The binder, a 73-residue minibinder, covers a largely helical surface of an HTH hxlR-type domain-containing protein from Candidatus Marsarchaeota group 2. Hydrophobic patches there alternate with charged side chains and loops. All structures are computed, and every binding outcome is a prediction drawn from them, not a measurement.

Target: MQSTSKVCPIVATIHRIGSEWKLIIIRYLMDRPLRFNQLLRLSGADSKTLSRVLRQLEDEGLVRREVISTRPFAVEYSLTEQAQELRPVIEEMRRWGEKWIDLEAEARELAGVIDDA

Starting binder: SLSQAEIDFVKGELVMNLIILAEMQARPEAIDYGGPEDDLNEQGLTPEERLARAMAFYQRRVRRNVRILRAAQ

Folding the sequences together gives this model.
């Protein structure tokens, strides 16, 4: 059995960004830098989860945390240049999903959206 | 009325929210916040309770975004 001397770049990418929380956070930060409480509101994550995901993204070089004020204390999160290169990947995932996924059917199944009848 | 850019944004958000919901529903055990059931947040919620709240949040967003897209037709 040969050792795995080559890692598929697609699989490696999925392992780095493929959690549901990571993808959502990256997507929101592509538009602009955001503060922790803005990310809480946008993502629906609780504070413990968001802190852990942001730490993971920072450790992986995908998110930068900057203190932008000390009076009052304020921190912004933004994407690194490495992470900004994911924009066309995420946009193509969106376009593929819009083309091939029946969004109405998925919304009915996953979220209980009903027909107006 | 919504511009095409606004419609595209809402569609993109809907796609992402449905992906997240599908993952939460298919693999709830993957929501391991780094510990056993006694890993509570500041509000005293278990990982399961936090997942349920997150799912409800995304379900509401999906319903809102579907309404927006239906109204734009």
């Amino acid at each position: 059995m040969q050792s795995t001397s080559k890692v598929c770049p697609i699989v490696a990418t999925i392992h780095r960004i493929g959690s549901e929380w990571k993808l959502i956070i990256i997507r929101y930060l592509m538009d602009r830098p955001l503060r922790f409480n803005q990310l809480l509101r946008l993502s629906g994550a609780d504070s413990k989860t968001l802190s852990r995901v942001l730490r993971q993204l920072e450790d992986e070089g995908l998110v930068r945390r900057e203190v932008i004020s000390t009076r009052p204390f304020a921190v912004e999160y933004s994407l690194t240049e490495q992470a900004q290169e994911l924009r066309p990947v995420i946009e193509e995932m969106r376009r593929w999903g819009e083309k091939w996924i029946d969004l109405e059917a998925e919304a009915r199944e996953l979220a209980g959206v009903i027909d107006d009848a | 009325s919504l511009s095409q850019a606004e419609i595209d944004f809402v569609k993109g958000e809907l796609v992402m929210n449905l992906i997240i919901l599908a993952e939460m529903q298919a693999r709830p055990e993957a929501i391991d916040y780094g510990g056993p059931e006694d890993d509570l947040n500041e509000q005293g919620l278990t990982p399961e309770e936090r997942l349920a709240r997150a799912m409800a949040f995304y379900q509401r967003r999906v319903r809102r975004n579907v309404r927006i897209l239906r109204a734009a037709q």

Each variant mutates the incumbent, the best binder so far. Mutations come in pairs, so their individual effects remain uncertain.

## Variant 1

The mutations are F to L at position 57 and R to D at position 63. F57 rests on target S43 and G44; R63 hydrogen-bonds to the target's A111 backbone and touches V113. Predicted affinity seems lower than the incumbent's. No reliable pose emerges, though the shorter replacements may not reach those partners.

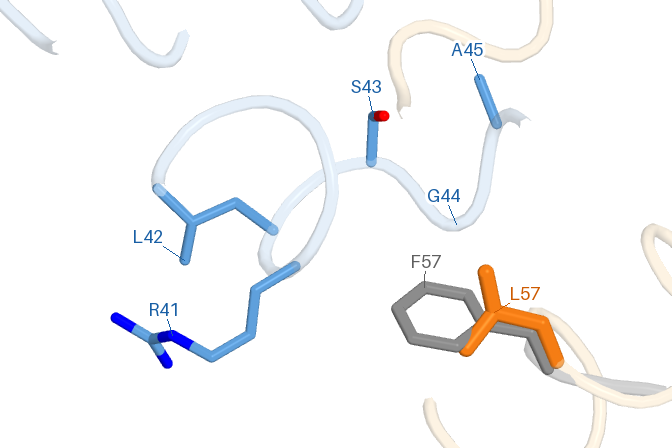
F to L at position 57 (old side chain gray, new orange), overlaid on the earlier pose near target S43 and G44 (blue). Dashes in these pictures mark polar contacts in a single prediction; only those that persist from model to model count as bonds in the text.

## Variant 2

Q to E at position 59 accompanies R to L at position 70. Q59 hydrogen-bonds to the target's L110 backbone, and R70 forms salt bridges with target E104 and D115. The variant performs worse than the incumbent in the model. Its placement is uncertain, but both mutations shift charge negative beside an acidic surface.

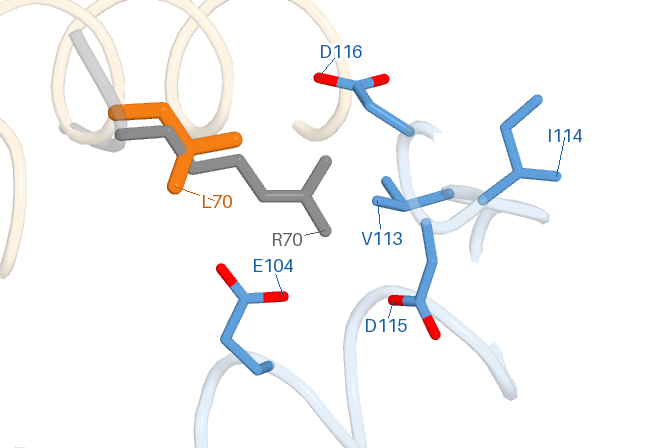
R to L at position 70, overlaid on the earlier pose near target E104 and D115.

## Variant 3

Next are K to H at position 11 and E to D at position 42. K11 lies against target E98, while E42 hydrogen-bonds to target S47. The pair is predicted to disfavor complex formation. With no dependable pose, reduced reach is only a possible explanation.

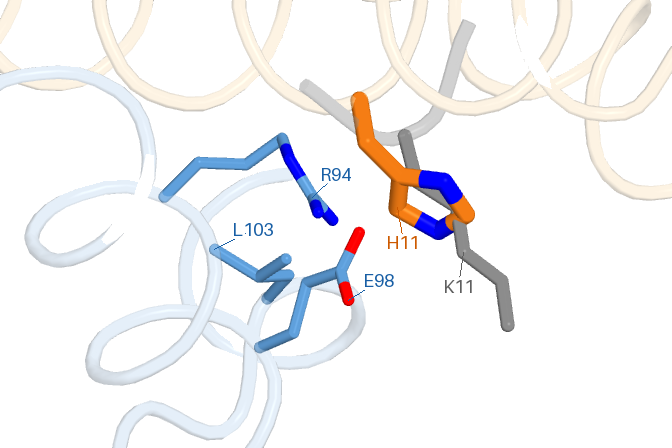
K to H at position 11, with target R94, E98 and L103.

## Variant 4

N to H at position 41, which grazes target D46, joins R to L at position 63, which holds target A111 and V113. Predicted affinity goes down. The binding geometry is unresolved, although leucine's side chain cannot donate arginine's hydrogen bond.

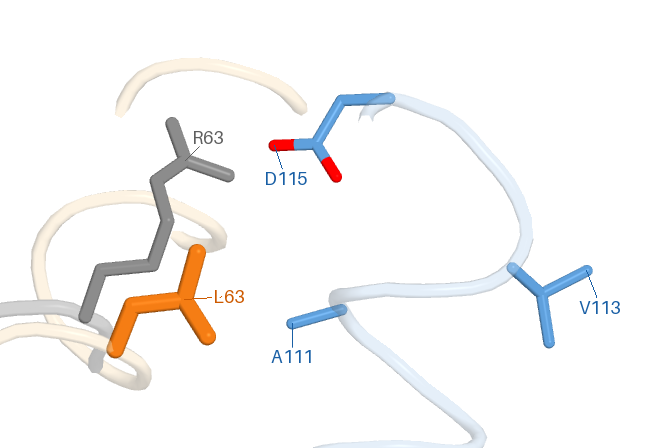
R to L at position 63, with target A111, V113 and D115.

## Variant 5

This variant carries V to Y at position 15 and M to I at position 16. V15 contacts target L103, and M16 contacts target L23 and I24. For predicted binding, the pair is detrimental. The model cannot place it confidently; tyrosine's bulk or isoleucine's branching may fit poorly.

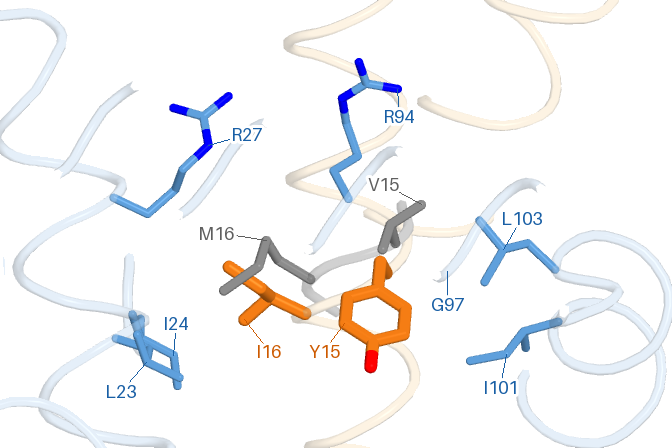
V to Y at position 15 and M to I at position 16, with target L23, I24 and L103.

## Variant 6

L to Y at position 18 comes with Q to V at position 25. L18 nestles among target L103, E106, A107 and L110; Q25 hydrogen-bonds to the target's L110 backbone. Modelled association is disfavored relative to the incumbent. No trustworthy pose results, but tyrosine may crowd the site, and valine lacks the amide.

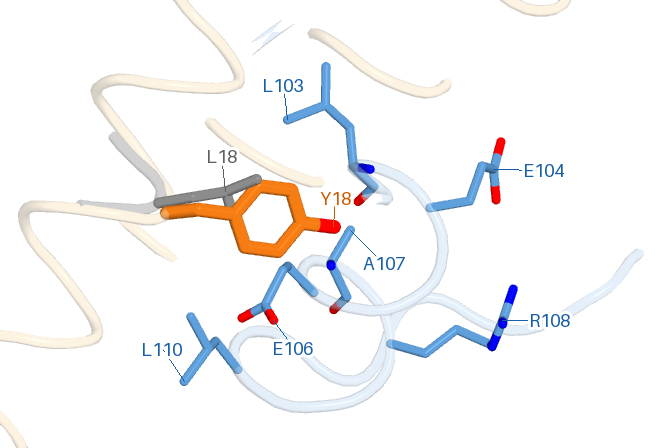
L to Y at position 18, overlaid on the earlier pose near target L103, A107 and L110.

## Variant 7

The mutations are M to F at position 16, which touches target L23 and I24, and E to M at position 23, which has no stable partner. Predicted affinity appears far higher, and this variant becomes the incumbent.

F16 keeps methionine's contacts and adds target R27, while binder M23 settles on target S19 and E20. Binder E13 trades a hydrogen bond with target Y28 for a salt bridge with target R27. Broader packing and the removal of an acid near target E20 may both contribute.

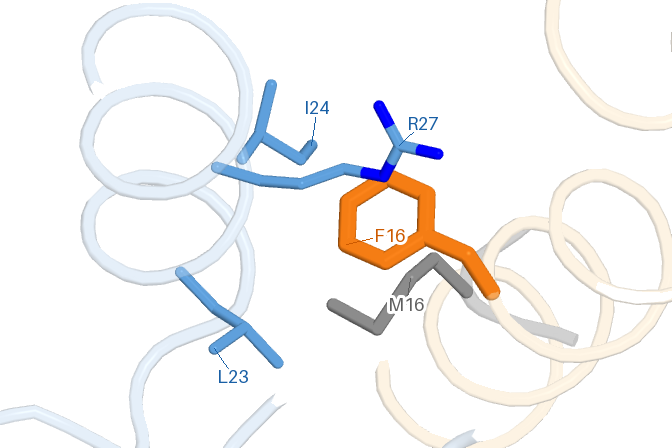
M to F at position 16, with target L23, I24 and R27.

## Variant 8

E to L at position 13 is paired with R to N at position 50. The old residues form salt bridges with target R27 and D46, respectively. In the model, the variant does worse than the incumbent.

The pose shifts: L13 lies on target L23 and I24, N50 has no lasting contact, and binder F16 leaves target I24. Binder D8 also approaches the like-charged target E98. This displacement plausibly explains the loss.

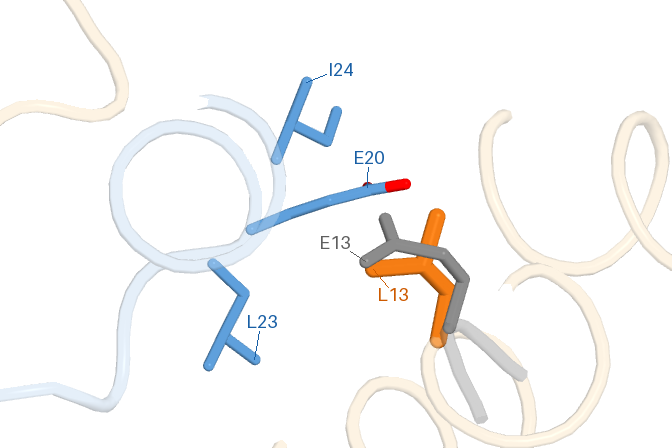
E to L at position 13, with the old binder overlaid on the new pose near target L23 and I24.

## Variant 9

G to D at position 34 accompanies Y to L at position 58. G34 brushes target R52; Y58 touches target I24 and hydrogen-bonds to the S43 backbone. Complex formation is predicted to be essentially unaffected, and the incumbent stays. Neither new residue makes steady contact. Binder F57 gains target L42, but the contacts do not clearly explain the tolerance.

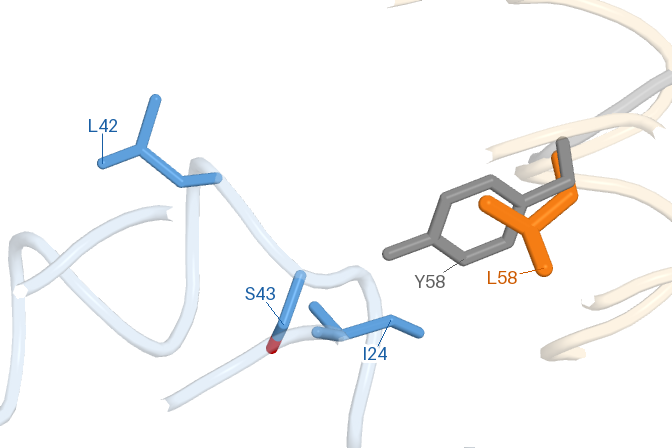
Y to L at position 58, with target I24, L42 and S43.

## Variant 10

Here L to V at position 14, against target L103, joins F to W at position 57, against target S43 and G44. Predicted affinity falls. W57 adds target L42, but V14 hardly reaches target L103 and binder L18 loses it. Thinner hydrophobic packing may outweigh the larger ring's gain.

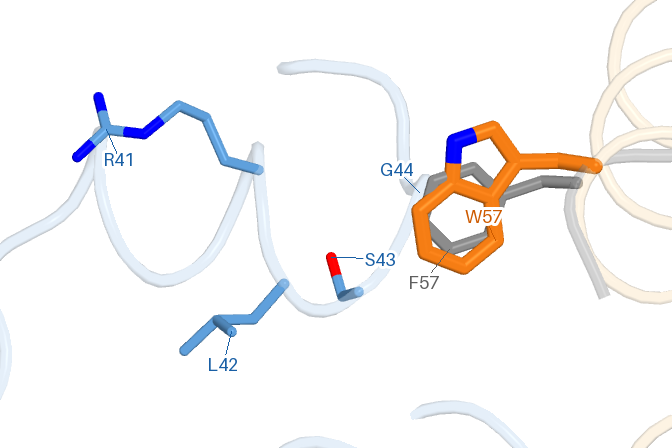
F to W at position 57, with target L42, S43 and G44.

## Variant 11

The mutations are L to F at position 21, which contacts target L110, and V to T at position 66, which contacts target V113. They are detrimental to computed binding. F21 retains its partner, while T66 only skims target E104 and A107. Binder Q25, Q59 and R63 lose their hydrogen bonds to the target backbone, suggesting that this stretch sits less snugly.

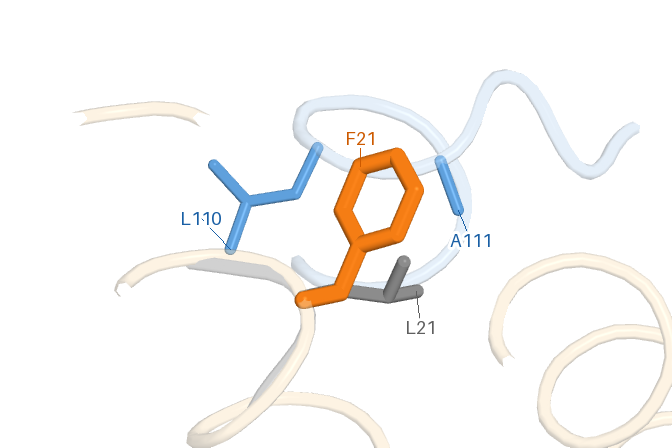
L to F at position 21, with target L110 and A111.

## Variant 12

E to M at position 13 comes with I to T at position 19. E13 pairs with target R27; I19 has no persistent target contact. Predicted association is strongly disfavored relative to the incumbent. No credible pose is available. Losing the charge pair could matter, as could threonine's weaker helix preference.

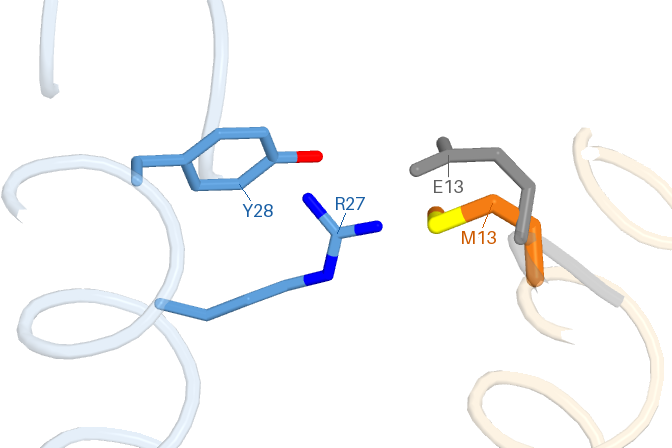
E to M at position 13, overlaid on the earlier pose near target R27 and Y28.

## Variant 13

V to T at position 10, which has no steady partner, joins R to N at position 50, salt-bridged to target D46. Predicted affinity seems higher, making this the incumbent.

T10 still has no regular contact, while N50 hydrogen-bonds to target D46. Binder R27 and Y33 gain hydrogen bonds to the target's G18 backbone and E20, respectively, which may help. N50 also appears in variant 8, so its effect may depend on context, and that loss may owe more to position 13.

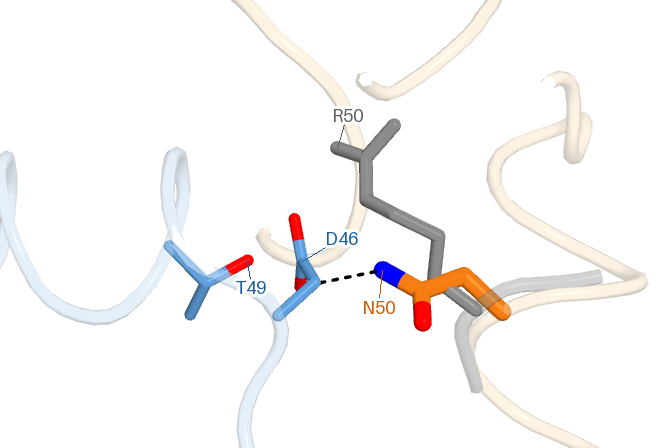
R to N at position 50, with target D46 and T49.

## Variant 14

Q to R at position 25 accompanies P to A at position 28. Q25 hydrogen-bonds to the target's L110 backbone; P28 makes no stable contact. The variant outperforms the incumbent in the model and replaces it.

R25 forms a salt bridge and a backbone hydrogen bond with target E109 and leans on L110, a plausible match of charge and reach. A28 stays unengaged but may suit the helix better than proline.

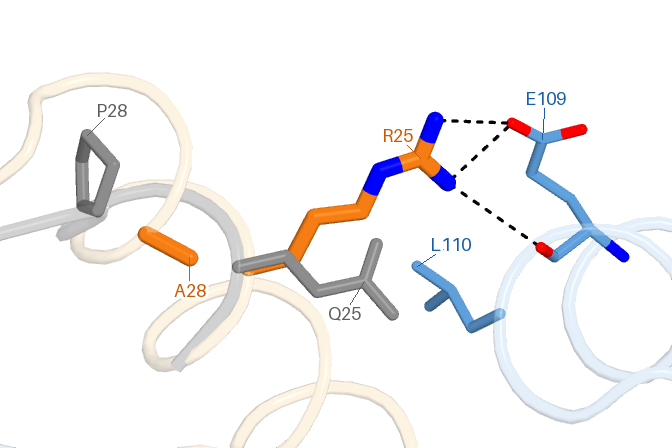
Q to R at position 25 and P to A at position 28, with target E109 and L110.

## Variant 15

Next come F to Q at position 16, which covers target L23, I24 and R27, and R to H at position 63, which holds target A111 and V113. The pair is predicted to disfavor complex formation strongly. H63 preserves arginine's contacts, whereas Q16 hydrogen-bonds to target R27 but abandons L23 and I24. Lost hydrophobic cover is the likelier cause.

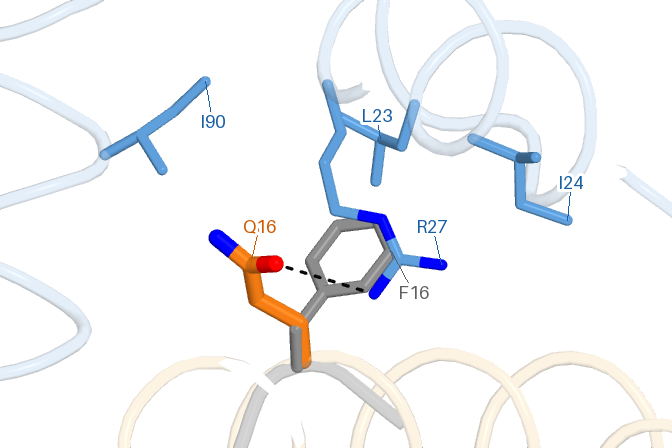
F to Q at position 16, with target L23, I24 and R27.

## Variant 16

E to Q at position 13, now only grazing target R27, joins R to F at position 25, salt-bridged to target E109. Predicted affinity drops. Q13 remains marginal, and F25 keeps only target L110. The lost E109 pairing probably contributes, along with contacts lost between the binder's loop and target S47 and K48.

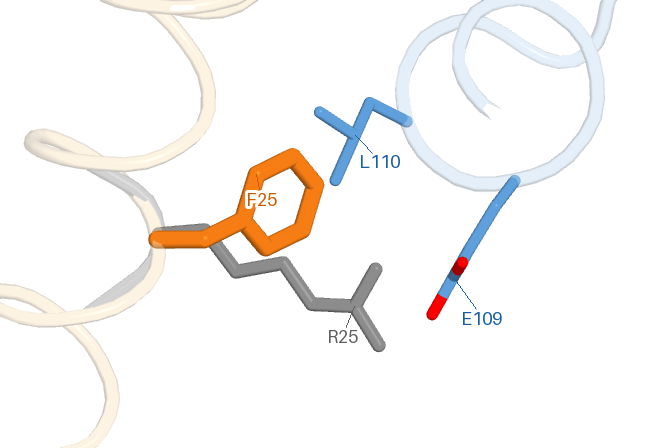
R to F at position 25, with target E109 and L110.

## Variant 17

The mutations are L to F at position 51 and R to K at position 53. L51 brushes target E20; R53 pairs with target D46 and hydrogen-bonds to the G44 backbone. For predicted binding, they are detrimental. F51 adds little and K53 holds no steady contact, suggesting that charge alone cannot replace arginine's reach and geometry.

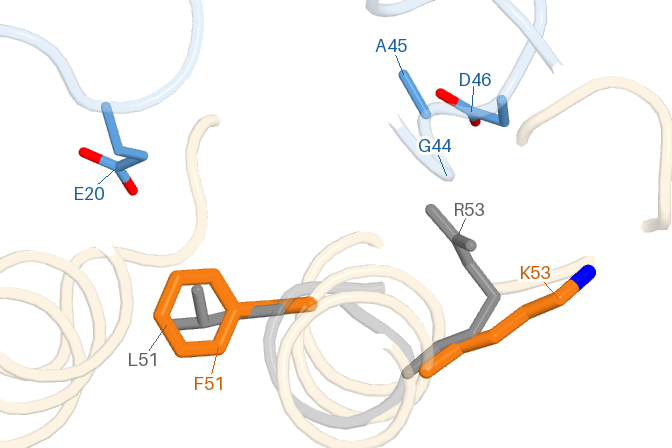
L to F at position 51 and R to K at position 53, with target E20, G44 and D46.

## What the predictions favor

The best design is variant 14, which also carries the mutations of variants 7 and 13. Its modelled interface is confident, and its predicted binding is far better than the starting binder's.

Final binder: SLSQAEIDFTKGELVFNLIILAMMRARAEAIDYGGPEDDLNEQGLTPEENLARAMAFYQRRVRRNVRILRAAQ

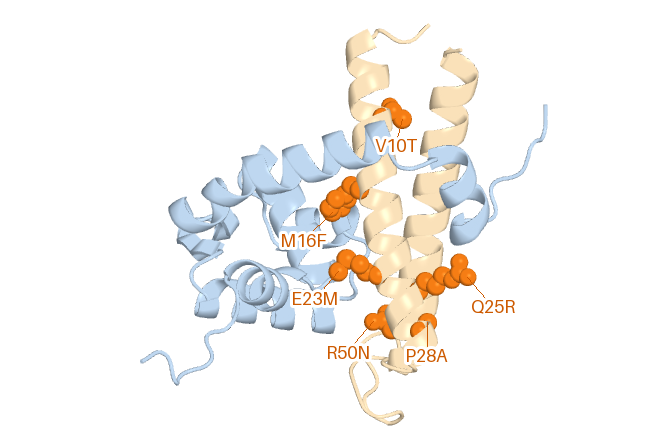
The final complex, with the target pale blue, the binder pale orange and side chains that differ from the start as orange spheres.

The predictions favor hydrophobic side chains along the binder's first helix: an aromatic F16 over target L23 and I24, M23 beside target S19 and E20, and aliphatic L14, V15, L18 and L21 around target L103 and L110. On the second helix, F57 and V66 add packing, while Y58 appears replaceable.

Around this core, they favor arginines at binder positions 25, 53, 63 and 70, reaching target acids or backbone groups. Binder N50 can serve target D46 with a neutral hydrogen bond, and E13 is best retained, since every variant replacing it fares worse.

Within the limits of paired mutations, the changes to avoid are a polar residue at binder position 16, a smaller one at 14, aromatic bulk at 15, 18 or 21, and added negative charge near the target's acidic C-terminal stretch.